User: The target is a TonB C-terminal domain-containing protein from Hyphomicrobiales.

Target sequence: MGAAFQSCWRAPPGSAGSRITLRFGLSASGELKGPPRATFSALAGRAEDQRAFVAAALTAIARCTPLVMREDLARVVASRVLTVTFSAPVRGLDI

Starting minibinder: DEFEEEFREFEEELKNFPELESEVRRVLETGERSILIMMRGDVTFVVFLEKKSENTAKLDVVLLRFVNGEPRQEMKSYEKELPSR

In silico complex, binder last:
Amino acid sequence: MGAAFQSCWRAPPGSAGSRITLRFGLSASGELKGPPRATFSALAGRAEDQRAFVAAALTAIARCTPLVMREDLARVVASRVLTVTFSAPVRGLDI
Amino acid sequence: DEFEEEFREFEEELKNFPELESEVRRVLETGERSILIMMRGDVTFVVFLEKKSENTAKLDVVLLRFVNGEPRQEMKSYEKELPSR
């Protein structure tokens, strides 16, 4: 499940070292069911960088929803709370 | 302004929204920064809470709207004071 949202994730400039865990639900149609909760965050950089990082995480969720799923999987997912972690690794060079 | 009405709505919620008040109280008690996410219609409110003083929290509010999959955003800062009890 997390891998699907990772495909829509793009770490913004200045976000190295930041990490956030979002907890949320999806409807049977794969739409976001209510607002995500930030159950953990470790934000680095200036406040502007931190806000951009969190906004990018929410953008990733928005870009990947509605999440396309098989009908039987959709029923299971709609009954559960999902947890997805977005992080921007601390590396000197991005390759 | 693209978000003028939405910021006005958020300002009304600052007065009496139990989840926001609960999170502000928690931030004031612990001193830990927090992120509260709220959704109204097609707009997402990302509230960054930080303790400013014993009774007052700073709230940086980012509003997000997605147009054709692209984020549109604007930010305002507020303060929320809780009464001493």

Model: All structures and effects on binding discussed here are computed predictions, not laboratory measurements.

User: The first mutant combines I35M and F48M. In the binder's first two strands, I35 rests against the target's A38 and V54, and F48 against its R51 and V54. What happens?

Model: The modelled interaction gets much weaker, and the mutant has no reliable placement on the target. Methionine is hydrophobic but flexible, so it may cover V54 less firmly than a branched or aromatic side chain. Either substitution could be responsible, and neither is kept.

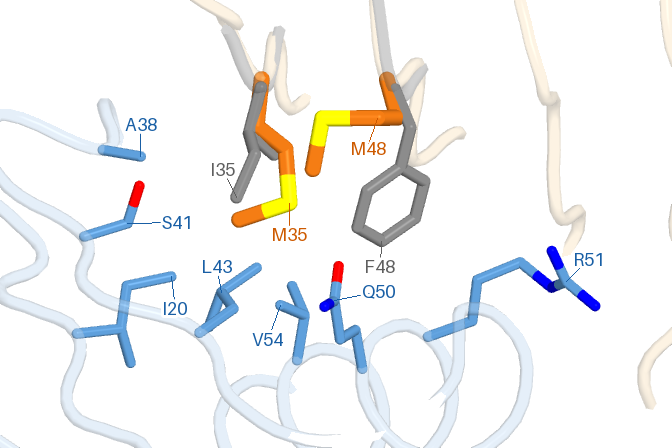
I35M and F48M overlaid on the parent's pose near target A38, R51 and V54, with old side chains gray, new ones orange and target residues blue. Each close-up shows one of several predicted models, with close polar atoms joined by dashes; some don't hold up in repeat predictions, and the text doesn't count them.

User: What about P71Q, in the binder's fourth strand? The proline only grazes target T59 and R63.

Model: It weakens the modelled interaction, so the proline stays. Q71 does form a hydrogen bond to T59, and the contacts alone don't explain the loss. Proline's rigid backbone may be worth more here than an exposed hydrogen bond that competes with water.

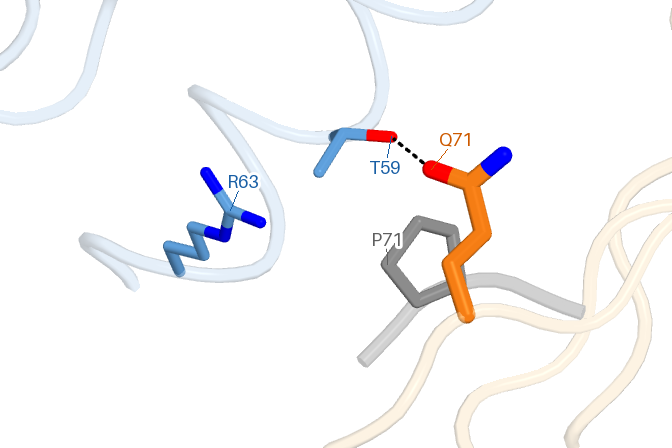
P71Q beside target T59 and R63.

User: Further along that strand, M75 lies against target R51. How does M75L fare?

Model: The modelled interaction gets stronger, and this mutant becomes the parent. L75 still packs against R51, while binder I35 loses contact with target A38. Arginine has a hydrocarbon stem beneath its charged tip, and leucine may cover it with less loss of freedom than methionine.

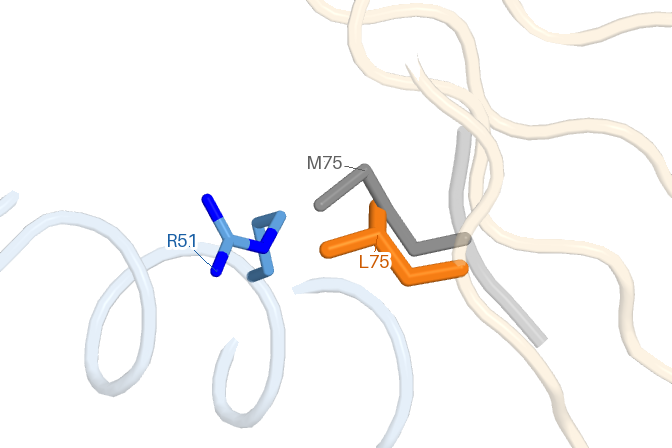
M75L next to target R51.

User: Suppose G69I is paired with L75F. Binder G69, in a loop, brushes target R63, and L75 sits on R51.

Model: The result is a weaker modelled interaction, and the parent stands. I69 still only brushes R63, and F75 remains on R51. The loop may need glycine's flexibility, or the ring may fit less well than leucine, but the pair doesn't separate these possibilities.

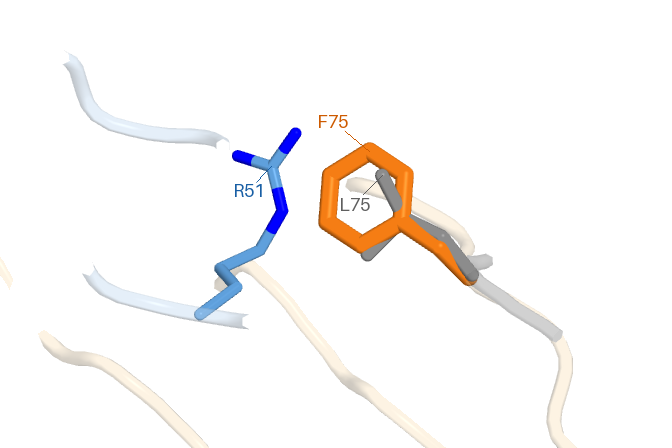
L75F next to target R51.

User: And Q73T with L75V? Both are in the binder's fourth strand, with Q73 just reaching target A55 and L75 on R51.

Model: The modelled interaction is essentially unchanged, so neither is adopted. V75 keeps the R51 contact, while T73 has no lasting partner. Elsewhere, binder F48 gains target Q50, but binder I35 and V46 lose V54 and L58, respectively. A smaller aliphatic side chain seems tolerable at 75, at least in this pairing.

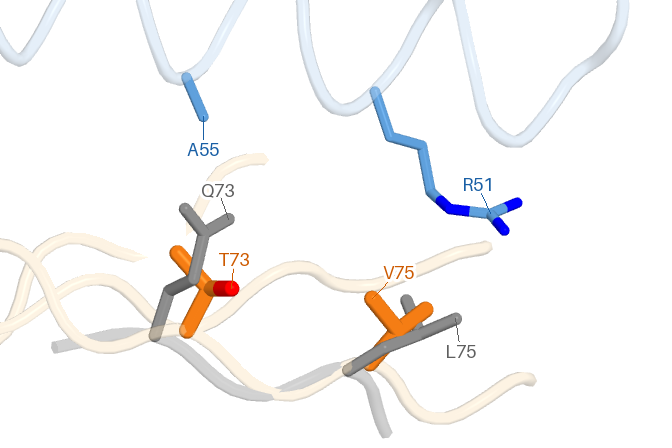
L75V and Q73T with target R51 and A55.

User: Next is I37V with L64S. The binder's first-strand I37 packs against target P36 and L58, and its third-strand L64 lightly touches A55, L58 and T59.

Model: Together they make the modelled interaction far weaker, leaving no dependable pose, and both are dropped. Each removes hydrophobic bulk near L58, and serine adds a polar group. That probably spoils the packing, though the blame can't be divided.

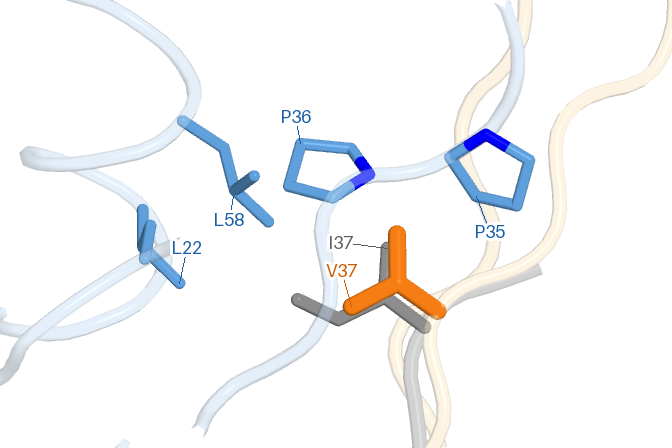
I37V overlaid on the parent's pose near target L22, P35, P36 and L58.

User: What does L64K do alone, given the leucine's light contact with target A55, L58 and T59?

Model: The modelled interaction weakens sharply, and the mutant is set aside. No convincing complex emerges. Lysine would bring a charge onto a largely nonpolar face of the target's helix, where shedding water is probably costly. A light contact can evidently belong to an important residue.

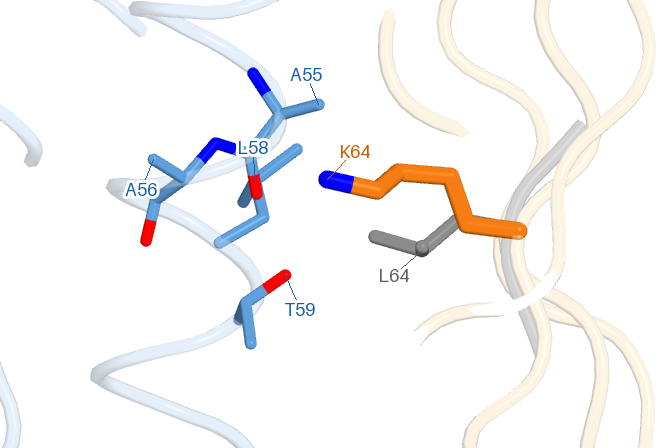
L64K overlaid on the parent's pose near target A55, L58 and T59.

User: How about F48R plus D60Q? Binder F48 covers target R51 and V54, while D60, in the third strand, forms a salt bridge with R51.

Model: This pair gives a much weaker modelled interaction and is discarded. Its placement is uncertain, so new contacts can't be trusted. Removing the acid and putting a positive charge beside R51 plausibly turns attraction into repulsion, and V54 would lose its aromatic cover.

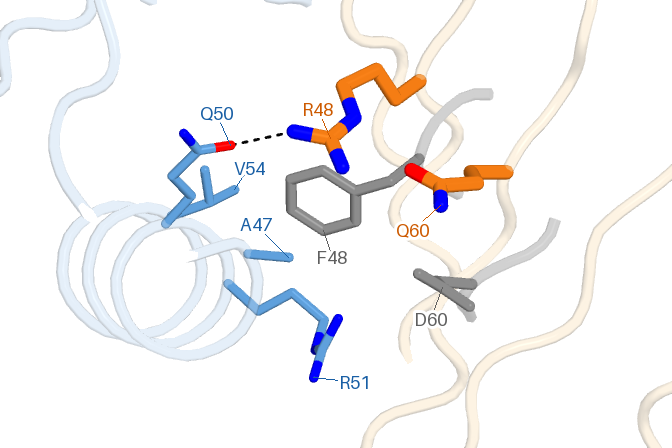
F48R and D60Q near target Q50, R51 and V54.

User: L64D puts a negative charge where the binder's leucine skims target A55, L58 and T59. What follows?

Model: Again the modelled interaction is far weaker, with no credible pose, and L64 stays. Since both charges do badly, the likely problem is losing a hydrophobic side chain at a sheltered position. Aspartate is also poorly suited to strands.

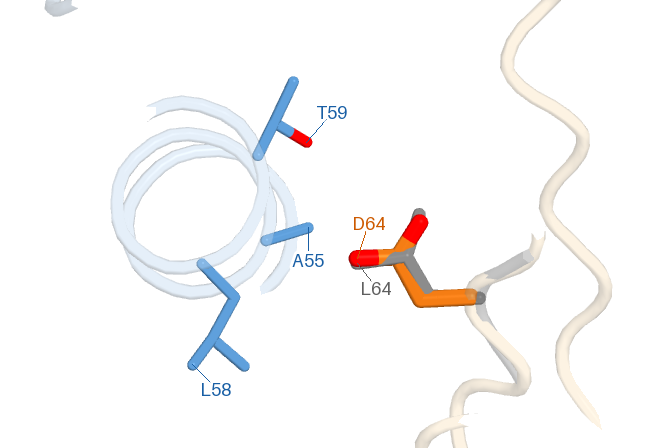
L64D overlaid on the parent's pose near target A55, L58 and T59.

User: Take T44F with F66V. The binder's second-strand T44 hardly reaches target L58, and its third-strand F66 lies on T59 and A62.

Model: These strengthen the modelled interaction, and both enter the parent. F44 packs against target L32, P36 and L58, while V66 retains T59 and A62. Binder M39 also gains target G34, and binder G69 makes a backbone hydrogen bond to R63. The new ring may fill a hydrophobic gap while the smaller valine lets the loop approach, but neither substitution is tested alone.

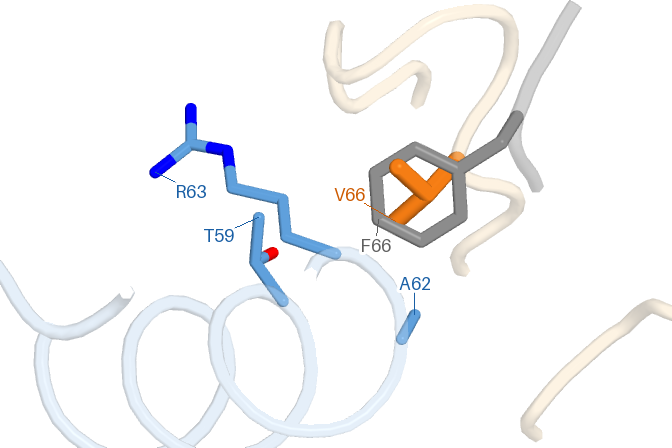
F66V with target T59, A62 and R63.

User: What comes of M38L and E54K? Binder M38, in the first strand, grazes target P35, and binder E54 is in a loop with no persistent target contact.

Model: The modelled interaction holds about level, and the parent is retained. L38 grazes P35 just as methionine does, and K54 finds no partner. Both positions seem too peripheral for these substitutions to matter.

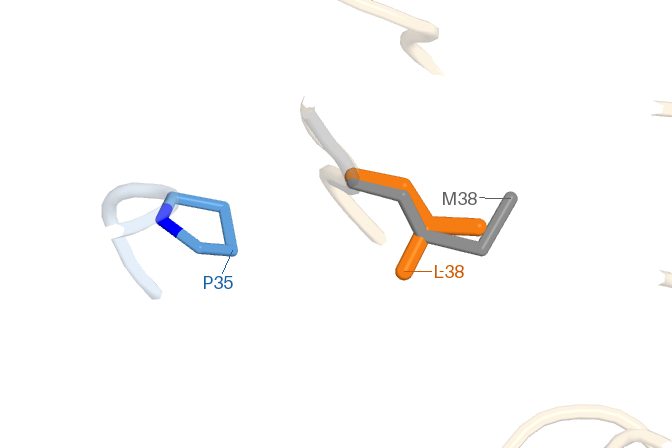
M38L beside target P35.

User: Now consider I37F with L64Y. In the current parent, I37 packs against target P36 and L58, and L64 against A55 and L58.

Model: The modelled interaction becomes much weaker, so both are rejected. F37 reaches more of the target, adding L22, R37, A38 and V54, and Y64 keeps A55 and L58. However, binder I35 loses V54 and binder P71 loses T59. Two large rings may crowd the interface and push their neighbors away, so extra contacts need not mean a better fit.

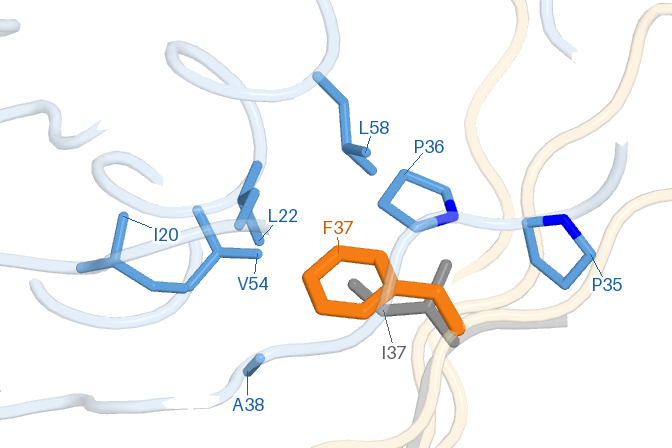
I37F among target residues including L22, P36, A38, V54 and L58.

User: What about F17N with V46I? Binder F17 is in a loop without steady target contact, and V46, in the second strand, touches target L58.

Model: A stronger modelled interaction results, making this the new parent. I46 keeps L58 and also reaches target A55, while N17 stays off the target. Isoleucine's extra carbon plausibly fills a small space while preserving the branching that suits strands. An effect of N17 on the binder's fold can't be excluded.

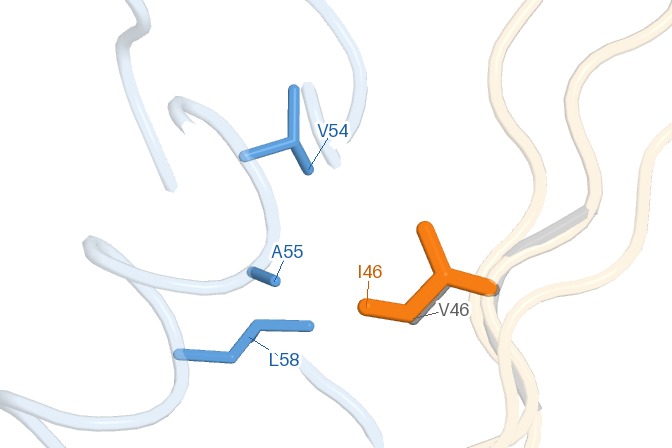
V46I with target V54, A55 and L58.

User: Does T56R change anything? This threonine in the binder's third strand has no regular target partner.

Model: The modelled interaction stays much the same, and T56 is kept. Despite its length, arginine makes no steady contact either, probably because the site is too distant.

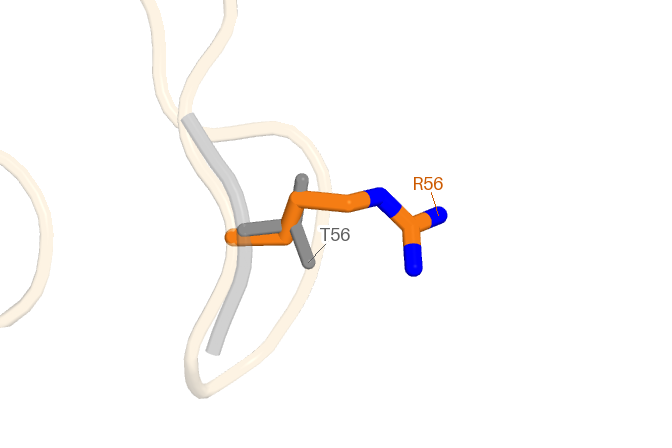
T56R, with no target residue close enough to draw.

User: And E4G with R85Q? E4 is in the binder's first helix and R85 at its tail, neither in steady contact with the target.

Model: There is no appreciable shift in the modelled interaction, and neither is carried forward. Both new residues remain off the interface. Glycine can destabilize a helix, but no such cost is evident in this outcome.

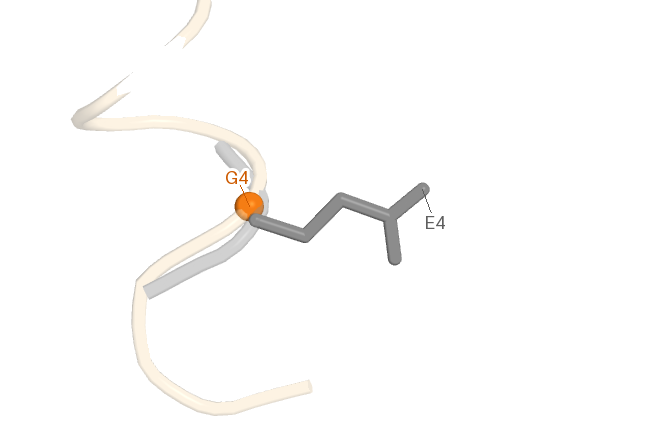
E4G, with no target residue close enough to draw.

User: What of E21D, in the binder's second helix? The glutamate has no lasting target contact.

Model: It leaves the modelled interaction about where it is, so the parent stands. D21 has no target partner either, and shortening a remote side chain while keeping its charge would be expected to matter little.

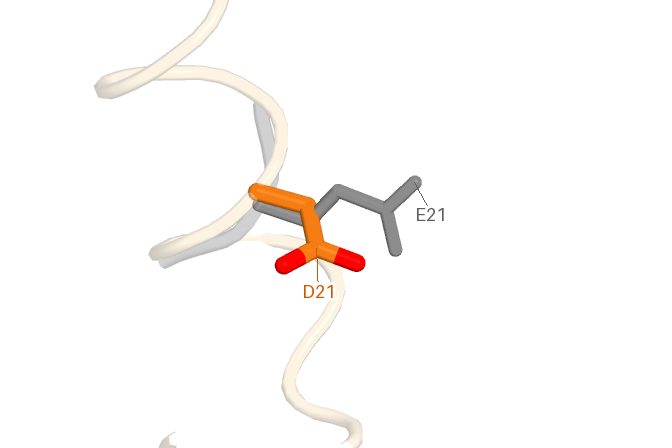
E21D, with no target residue close enough to draw.

User: Which design comes out best overall?

Model: The one carrying F17N, T44F, V46I, F66V and M75L. Its modelled interaction is much stronger than the starting design's, and its interface is predicted with confidence.

Its sequence is: DEFEEEFREFEEELKNNPELESEVRRVLETGERSILIMMRGDVFFIVFLEKKSENTAKLDVVLLRVVNGEPRQELKSYEKELPSR

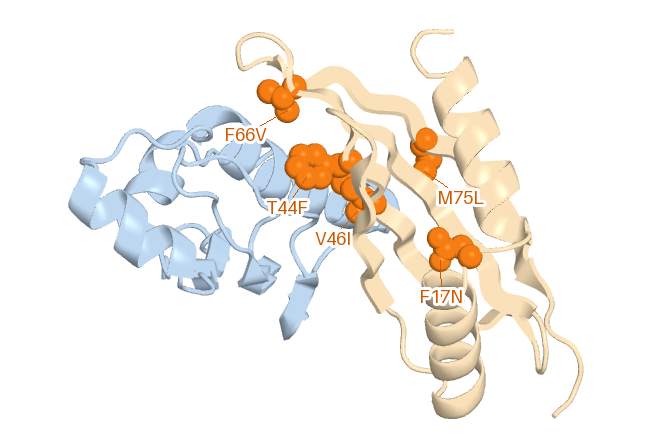
The whole final complex, with the target pale blue, the binder pale orange and side chains that differ from the start as orange spheres.

User: So what does this target want from a binder?

Model: The predictions favor a sheet that lays closely fitted hydrophobic side chains against the target's helix and neighboring loop. At the center, binder I37, F44, I46 and L64 surround target L58. I46 and L64 also meet A55, I37 and F44 meet P36, and F44 and M39 cover L32. This patch appears to suit aliphatic residues at 37, 46 and 64, with room for a ring at 44.

Toward one end of the helix, the favored arrangement has binder I35 and F48 on target V54, with F48, V62 and L75 against R51 and the acidic D60 pairing with its charge. Leucine is preferred to methionine at 75. Toward the other end, it has a compact V66 on target T59 and A62, proline at 71 against T59, and the G69 backbone hydrogen bonding to R63.

The predictions argue against either charge at 64 and glutamine at 71. They also disfavor shrinking 37 and 64 together, making both aromatic, putting methionine at both 35 and 48, pairing isoleucine at 69 with phenylalanine at 75, and combining arginine at 48 with loss of the acid at 60. Substitutions confined to positions away from the interface offer little predicted gain.